The target is a cupin domain-containing protein from Pseudomonas.

Target sequence: MSIGQVESLDIVHVADHGIPNEEHIAIFVEQNCNLADFLLIIGLTGLEGQTTPVKDHMLWFGYEHVNEGDWIIVYTAAGSTRIQPAPDELKAPPGARVISIHWGKDHTIFQNRSLAPMIVEIGAIGLSAPPEPKFQGVSQKEKQPRLF

Starting nanobody, numbered sequentially along the chain: QVQLQESGGGTVQPGGSLKLSCSAAPEIASRIYNMGWFRQAPGQEREFVAGIRMRKGRTYYADSVKGRFTISRDNAMNAVYLQMNSVKAEDTAVYYCAAAPNYIVVPYIEAFDYWGQGTQVTVSS

Structure prediction before any mutation:
Amino acid sequence: MSIGQVESLDIVHVADHGIPNEEHIAIFVEQNCNLADFLLIIGLTGLEGQTTPVKDHMLWFGYEHVNEGDWIIVYTAAGSTRIQPAPDELKAPPGARVISIHWGKDHTIFQNRSLAPMIVEIGAIGLSAPPEPKFQGVSQKEKQPRLF
Amino acid sequence: QVQLQESGGGTVQPGGSLKLSCSAAPEIASRIYNMGWFRQAPGQEREFVAGIRMRKGRTYYADSVKGRFTISRDNAMNAVYLQMNSVKAEDTAVYYCAAAPNYIVVPYIEAFDYWGQGTQVTVSS
């Protein structure tokens, strides 16, 4: 029915869309939180304004405590994570940081104006053990589906 | 040219209520991430009252007004409001609307780039 809004992080804009190595998503930290509780995904916006997740575009930020006033800059290209003091132009609180993260994609994304970044706050995770390795070398025409 | 327009000032009895309004001119509205209110009593320095980050609506208040004043926003109208309840004599001041093009956590007066002309609030018996 209703999904709550993410309150602790704000996607402010996508900048330099379609420009290789420059394209990035700017996220402001509204409340203290741990980035481990969030995923960044890409949504496709439909004709009626609805947005649905697209396949194979997910970034987990990793563990990092962030404070109100920090910025997270997500470059779509490959690169190294950097943490720097917030520049004076931002007029940020003392100790505020700019955290640059790289998604690692091999091409730009947001030249397609139907795509938008989405932040998902993780409520629960279900896990299974990895499947055991098994060799399978049989004809599929003679094989019944495995039900269990 | 007026970029922030305040309204709603006037005289109110102690314990009463008053609502102030401020709207941002269209030419600055898309650049504003914070709006808020400061006040200045005669012979005093201008002091912070309340602020709001416009995109997510997070509010912040001076200790002297917490629980009595409420700031709110209307992003469609590019406006903010200050609901003043349980007013006291010490709330008498000129109230100034202020706006900033950057996110503000600590409400330093220097962080606000745009200012209204002020509206008088007088609390009297």
């Amino acid at each position: 029915m209703s999904i709550g809004q993410v309150e602790s992080l704000d996607i402010v804009h996508v900048a330099d869309h379609g420009i290789p190595n420059e394209e990035h998503i700017a996220i402001f930290v509204e409340q203290n939180c741990n980035l481990a509780d969030f995923l960044l995904i890409i949504g496709l916006t439909g004709l009626e304004g609805q947005t649905t997740p697209v396949k194979d575009h997910m970034l987990w930020f990793g563990y990092e405590h962030v404070n109100e006033g920090d910025w997270i800059i997500v470059y779509t290209a490959a690169g190294s994570t950097r943490i720097q003091p917030a520049p004076d132009e931002l007029k940020a609180p003392p100790g505020a940081r700019v955290i640059s993260i790289h998604w690692g994609k091999d091409h730009t994304i947001f030249q397609n104006r139907s795509l938008a970044p989405m932040i998902v706050e993780i409520g629960a995770i279900g896990l299974s053990a990895p499947p055991e390795p098994k060799f399978q070398g049989v004809s599929q025409k003679e094989k019944q589906p495995r039900l269990f | 040219q007026v970029q922030l327009q305040e309204s709603g000032g006037g005289t109110v009895q102690p314990g009463g209520s008053l609502k102030l309004s401020c709207s941002a001119a269209p030419e600055i509205a898309s650049r504003i991430y914070n709006m808020g209110w400061f006040r200045q009593a005669p012979g005093q320095e201008r002091e912070f009252v309340a602020g709001i980050r416009m995109r997510k609506g997070r509010t912040y208040y001076a200790d002297s007004v917490k629980g009595r004043f409420t700031i709110s926003r209307d992003n469609a109208m590019n406006a903010v409001y200050l609901q003043m309840n349980s007013v006291k004599a010490e709330d008498t001041a000129v109230y100034y609307c202020a706006a900033a093009p950057n996110y503000i956590v600590v409400p330093y007066i220097e962080a606000f780039d745009y200012w209204g002309q002020g509206t008088q609030v007088t609390v009297s018996s």

Every structure and every effect on binding described here is computed, and none has been measured.

## Trial 1: V105I + D113T

We begin with two mutations in the nanobody's CDR3, V105I + D113T, and the pair is predicted to be strongly deleterious. In the starting design, V105 rests against the target's E68 and P93, while D113 forms a salt bridge with the target's K91. Isoleucine asks for more room, and threonine gives up the negative charge. The variant cannot be placed reliably on the target, and either mutation could be responsible. The starting design remains the template, the best design so far and the one we mutate next.

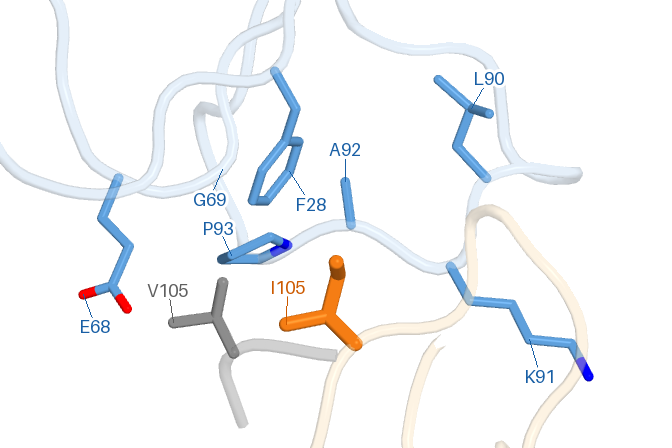
V105I laid onto the earlier design's pose, with the old side chain in gray, the new one in orange and target residues, including E68 and P93, in blue. Here and below, any dashes link polar atoms that lie close in one sampled model; a bond that most other predictions lack is treated as absent in the text.

## Trial 2: F112Y

On its own, F112Y in CDR3 is predicted to be deleterious. The binder's F112 has no consistent contact with the target, and tyrosine adds only a hydroxyl to its ring, yet the binding mode becomes uncertain. The contacts do not explain this, and we keep the template.

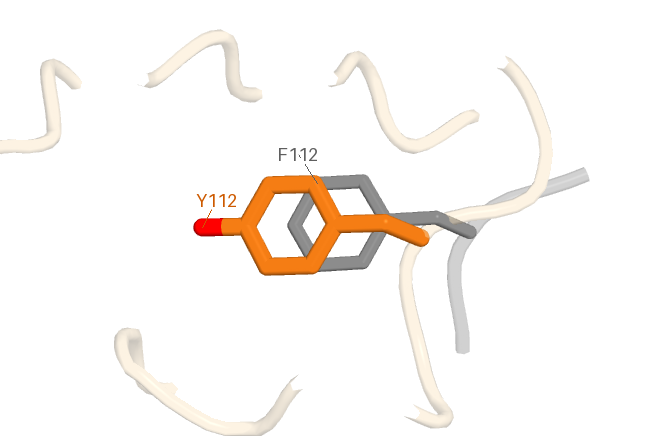
F112Y, with no target residue near enough to be drawn.

## Trial 3: V105A

Now take V105A, which is also predicted to be deleterious. Valine reaches the target's E68 and P93, whereas alanine, with just a methyl group, loses steady touch with both. Over in CDR2, the binder's Y60 gains a hydrogen bond to the target's E68, but that evidently does not compensate. We can infer that position 105 needs enough nonpolar bulk to reach this patch, and valine stays.

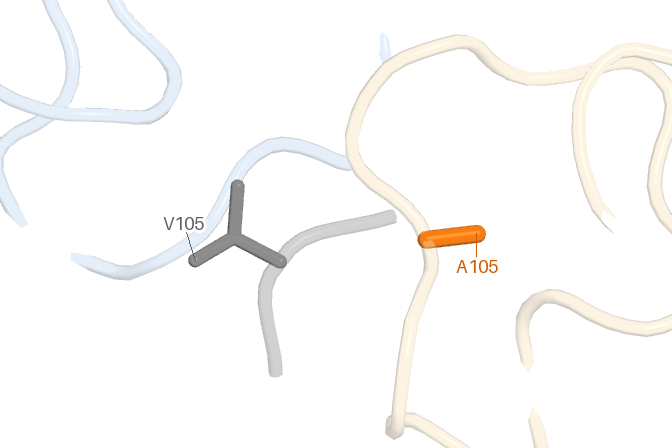
V105A, with the old binder laid onto the new pose and no target residue close enough to show.

## Trial 4: R55I + P101V

R55I + P101V, one mutation in CDR2 and one in CDR3, is predicted to be beneficial. Look at what it gives up. The binder's R55 lies against the target's D10, forms a salt bridge with it and hydrogen-bonds to the backbone of I11. Isoleucine keeps none of that, and position 101 has no lasting target contact as either proline or valine.

But the pose shifts. The binder's K56 takes over both the salt bridge to D10 and the bond to the I11 backbone, and its R58 gains a hydrogen bond to the backbone of the target's E7. Meanwhile the binder's R53 loses its contact with F28, its bond to the E30 backbone and its salt bridge with E68. Perhaps removing one arginine from a loop crowded with positive charges lets the others settle better, or perhaps replacing the proline relaxes CDR3. We cannot separate the two, and both mutations go into the new template.

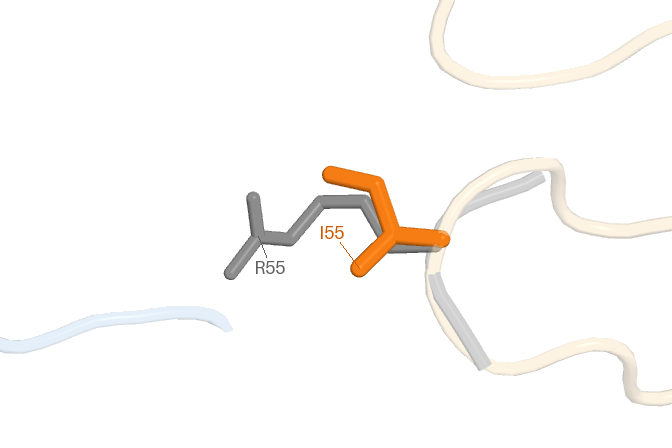
R55I, with the old binder laid onto the new pose and no target residue within drawing range.

## Trial 5: Y33S

The CDR1 mutation Y33S is predicted to be strongly deleterious. The binder's Y33 only grazes the target's V12 and H13, but with serine there, no dependable pose emerges. So light a contact hardly accounts for the loss. The aromatic ring may also support the neighboring binding loops, which a small serine could not do. The template keeps its tyrosine.

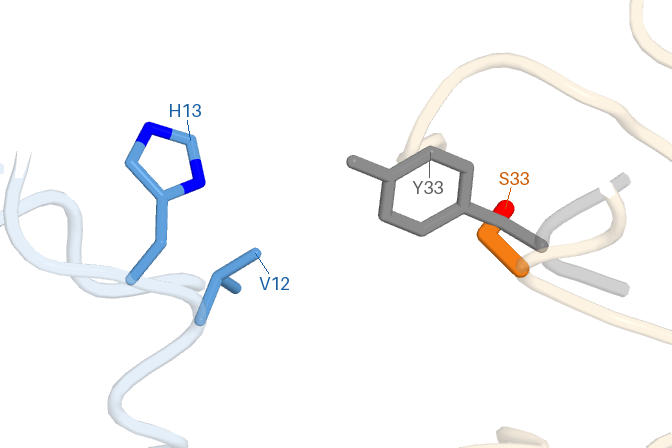
Y33S beside the target's V12 and H13.

## Trial 6: N34S + N102P

Together, N34S in CDR1 and N102P in CDR3 are predicted to be highly deleterious. The binder's N34 makes no regular contact with the target, while its N102 hydrogen-bonds to the backbone of the target's E89. Proline has no hydrogen-bond donor and restricts the shape of the loop, which could explain why the variant has no well-defined placement. N34S may contribute too, and neither is carried forward.

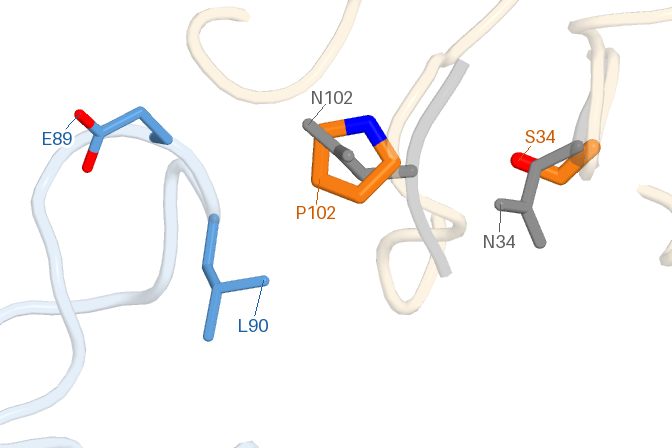
N102P and N34S laid onto the earlier design's pose, with the target's E89 and L90.

## Trial 7: D113N

D113N, a single CDR3 mutation, is predicted to be severely deleterious. The template's aspartate forms a salt bridge with the target's K91. Asparagine is nearly the same size and shape but carries no charge, and with it the complex becomes uncertain. This is a clean comparison, and it suggests that the negative charge itself is what counts. Losing that charge may also have hurt in trial 1. We keep D113.

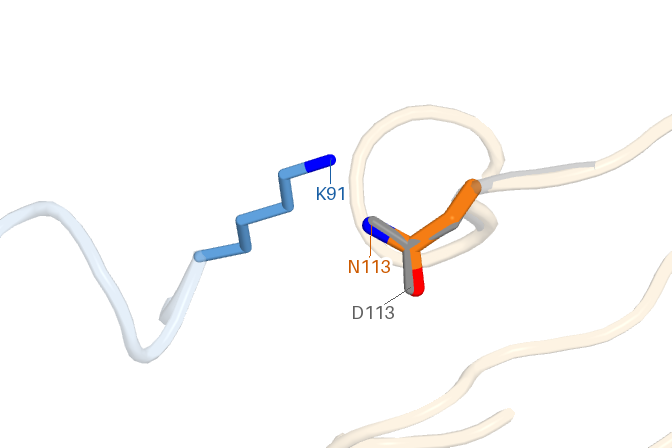
D113N laid onto the earlier design's pose, next to the target's K91.

## Trial 8: Y108D + A111L

Staying in CDR3, Y108D + A111L is predicted to be strongly deleterious. The binder's Y108 lies against the target's A92 and P93, a nonpolar surface that suits an aromatic ring, and its A111 just brushes the target's K91. Aspartate brings a charge to that nonpolar surface, while leucine adds bulk near the lysine. Either might explain why the variant finds no convincing pose, and the template is unchanged.

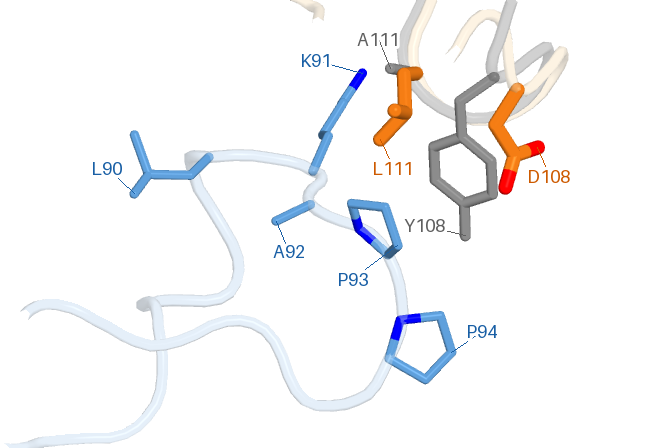
Y108D and A111L laid onto the earlier design's pose, alongside target residues L90 through P94.

## Trial 9: Y60T + A111P

The combination Y60T + A111P is predicted to be deleterious by a wide margin. In the template's CDR2, Y60 hydrogen-bonds to the target's E30. Threonine has a hydroxyl too, but probably holds it too close to the backbone to reach. Proline at 111, where alanine lightly touches the target's K91, could distort CDR3 just ahead of D113. With no reliable pose we cannot divide the blame, and both mutations are dropped.

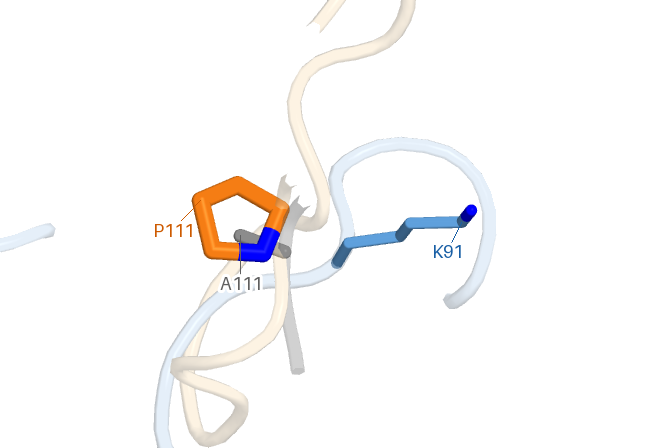
A111P laid onto the earlier design's pose, near the target's K91.

## Trial 10: Y60F + Y103M

Replacing two tyrosines, with Y60F + Y103M, is predicted to be highly deleterious. Phenylalanine lacks the hydroxyl that the binder's Y60 offers to the target's E30. In CDR3, Y103 hydrogen-bonds to the target's D10 and nestles against D10, V12, F28 and W71. Methionine is hydrophobic, but it has neither the flat ring nor the hydroxyl. The binding mode is left unresolved, plausibly through either loss, and both tyrosines stay.

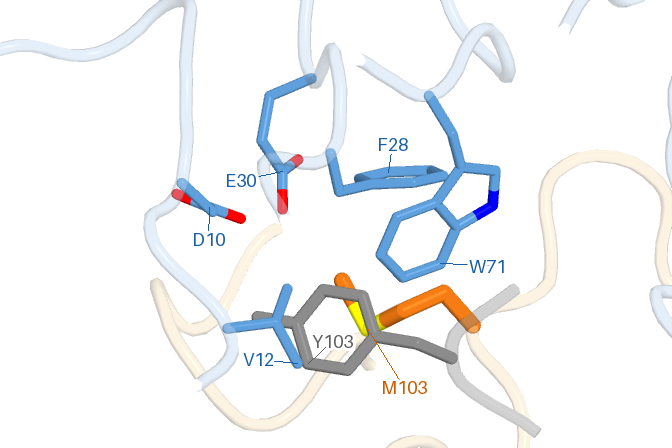
Y103M among the target's D10, V12, F28, E30 and W71.

## Trial 11: I104L + V105P

Next come two CDR3 neighbors, I104L + V105P, a pair predicted to be strongly deleterious. Here we do have a pose to inspect. The binder's I104 only skims the target's F28 and L90, whereas leucine settles against L90, K91 and A92. Proline at 105 keeps valine's contacts with the target's E68 and P93 and adds F28. However, the binder's N102 loses its hydrogen bond to the backbone of the target's E89.

One reading is that the loop gains nonpolar contact at the cost of its shape and a polar anchor. More contact need not mean a better design, and the template stands.

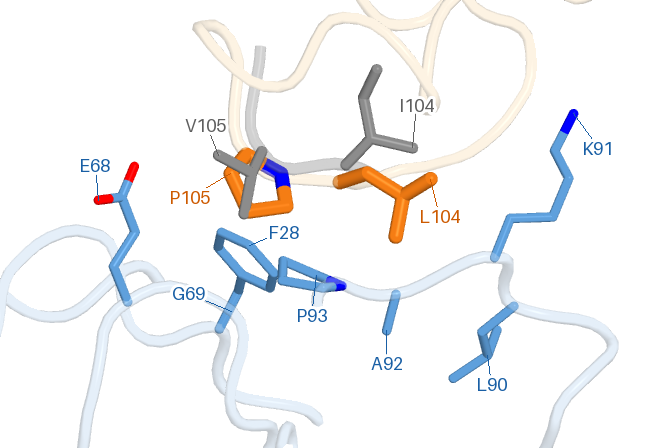
V105P and I104L with nearby target residues, including F28, E68 and L90 through P93.

## Trial 12: Y60E + D113R

Y60E + D113R, spanning CDR2 and CDR3, is predicted to be severely deleterious. Glutamate replaces the binder's hydrogen-bond donor to the target's E30 with a negative charge, and arginine replaces the acidic partner of the target's K91 with a positive one. Both would set like charges face to face, a likely reason that no clear pose is found. Losing D113 was already costly in trial 7, so we learn little about position 60. Neither mutation is kept.

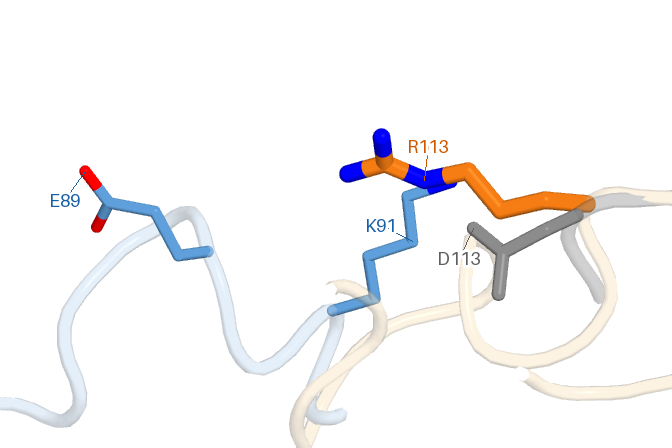
D113R laid onto the earlier design's pose, with the target's E89 and K91.

## Trial 13: Y103V

By itself, Y103V in CDR3 is predicted to be strongly deleterious. Valine is too short to cover the target's V12, F28 and W71 as tyrosine does, and it cannot hydrogen-bond to D10. The variant has no trustworthy placement. Consistent with trial 10, hydrophobic character alone seems insufficient here, although we cannot tell whether the ring or the hydroxyl matters more. Y103 remains.

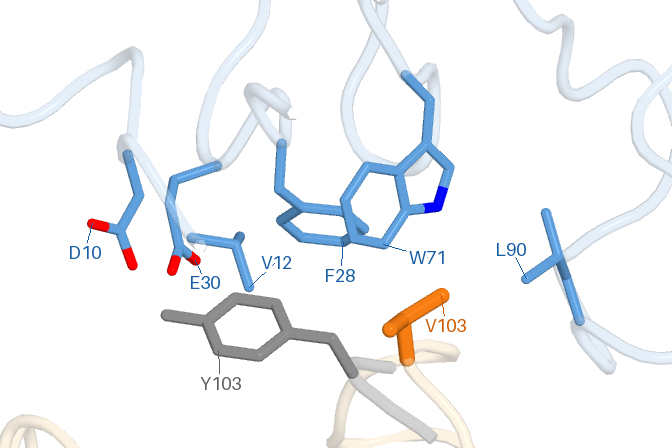
Y103V laid onto the earlier design's pose, facing target residues that include D10, V12, F28 and W71.

## Trial 14: F112Y

We return to F112Y, now on the template carrying R55I + P101V, and this time it is predicted to be beneficial. Phenylalanine and tyrosine both make only glancing contact with the target's K91, so the contacts do not account for the gain. Compare trial 2: the same mutation has opposite effects on two templates, perhaps because the pose has shifted in between. This variant becomes the template.

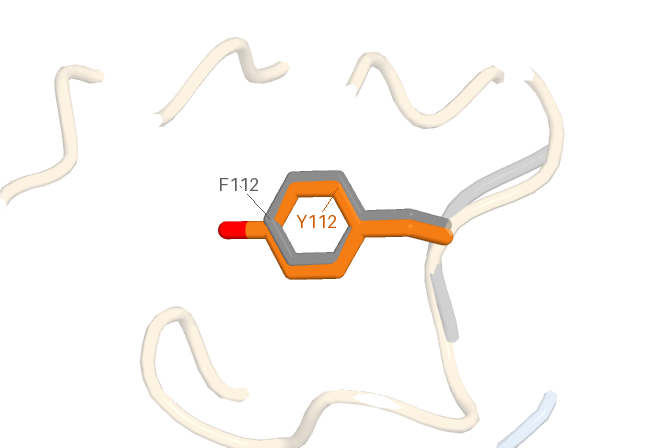
F112Y, shown without target residues because none is close enough.

## Trial 15: Y108F + Y112D

Within CDR3, Y108F + Y112D is predicted to be highly deleterious. Phenylalanine retains the ring that meets the target's A92 and P93 but loses the hydroxyl. Aspartate at 112 might look like a partner for the target's K91, which Y112 touches lightly, but it removes a large ring that may brace the loop. The pose becomes uncertain, neither mutation is isolated, and we keep the template.

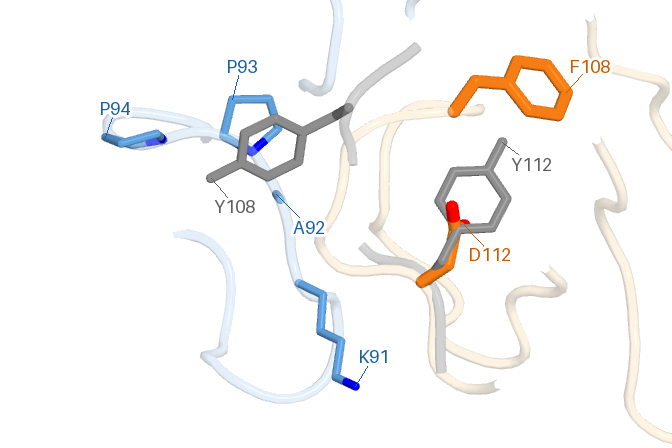
Y108F and Y112D laid onto the earlier design's pose, with target residues K91 through P94.

## Trial 16: A111L + Y112H

For A111L + Y112H, the effect is predicted to be strongly deleterious. The binder's A111 and Y112 both sit at the fringe of the target's K91, and the variant yields no credible pose. Leucine may crowd the loop, or the smaller histidine may stand in poorly for tyrosine. A111L also appeared in trial 8, but it has never been tested alone. Both mutations are set aside.

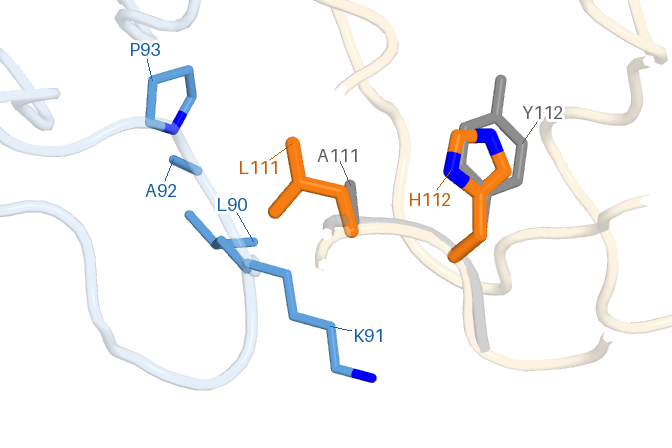
A111L and Y112H laid onto the earlier design's pose, by target residues L90 through P93.

## What the predictions favor

The best design overall comes from trial 14 and carries R55I + P101V + F112Y. Relative to the start, this set is predicted to be strongly beneficial, though the modelled interface is only moderately certain.

Final nanobody: QVQLQESGGGTVQPGGSLKLSCSAAPEIASRIYNMGWFRQAPGQEREFVAGIRMIKGRTYYADSVKGRFTISRDNAMNAVYLQMNSVKAEDTAVYYCAAAVNYIVVPYIEAYDYWGQGTQVTVSS

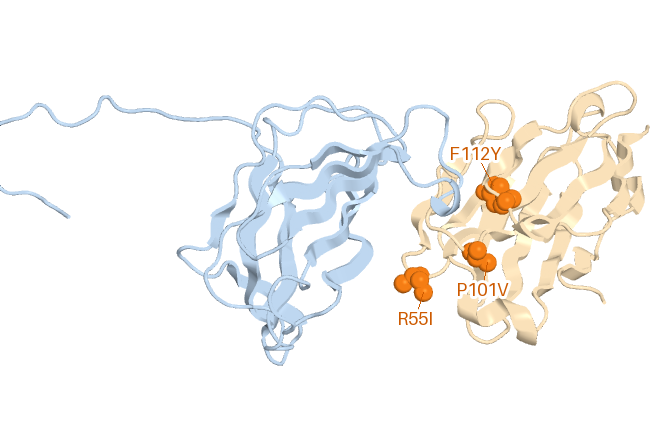
The whole final complex, with the target in pale blue, the binder in pale orange and the side chains that differ from the start as orange spheres.

So what does this target want? In CDR3, the predictions favor tyrosine at 103, covering the target's V12, F28 and W71 while bonding to D10, and a negative charge at 113, opposite the target's K91. They prefer valine to alanine at 105, against the target's E68 and P93. The best design also keeps N102 as a donor to the target's E89 backbone and the Y108 ring on the target's A92 and P93, though these two were only mutated in pairs.

In CDR2, the favored pose meets the target's acidic residues with positive charges and hydrogen-bond donors: the binder's R53 and Y60 engage E30, K56 engages D10, and R58 engages E7. That evidence is mainly structural, since the three basic residues were never mutated and Y60 never alone. An arginine at 55 is not required, at least alongside V101.

The predictions argue against shrinking the binder's Y33, Y103 or V105 and against removing the charge of D113. More tentatively, they discourage proline at 102, 105 or 111 and extra bulk at 111. And they favor tyrosine at 112 only once R55I + P101V is in place, so even a residue at the edge of the interface has to be judged in the design that carries it.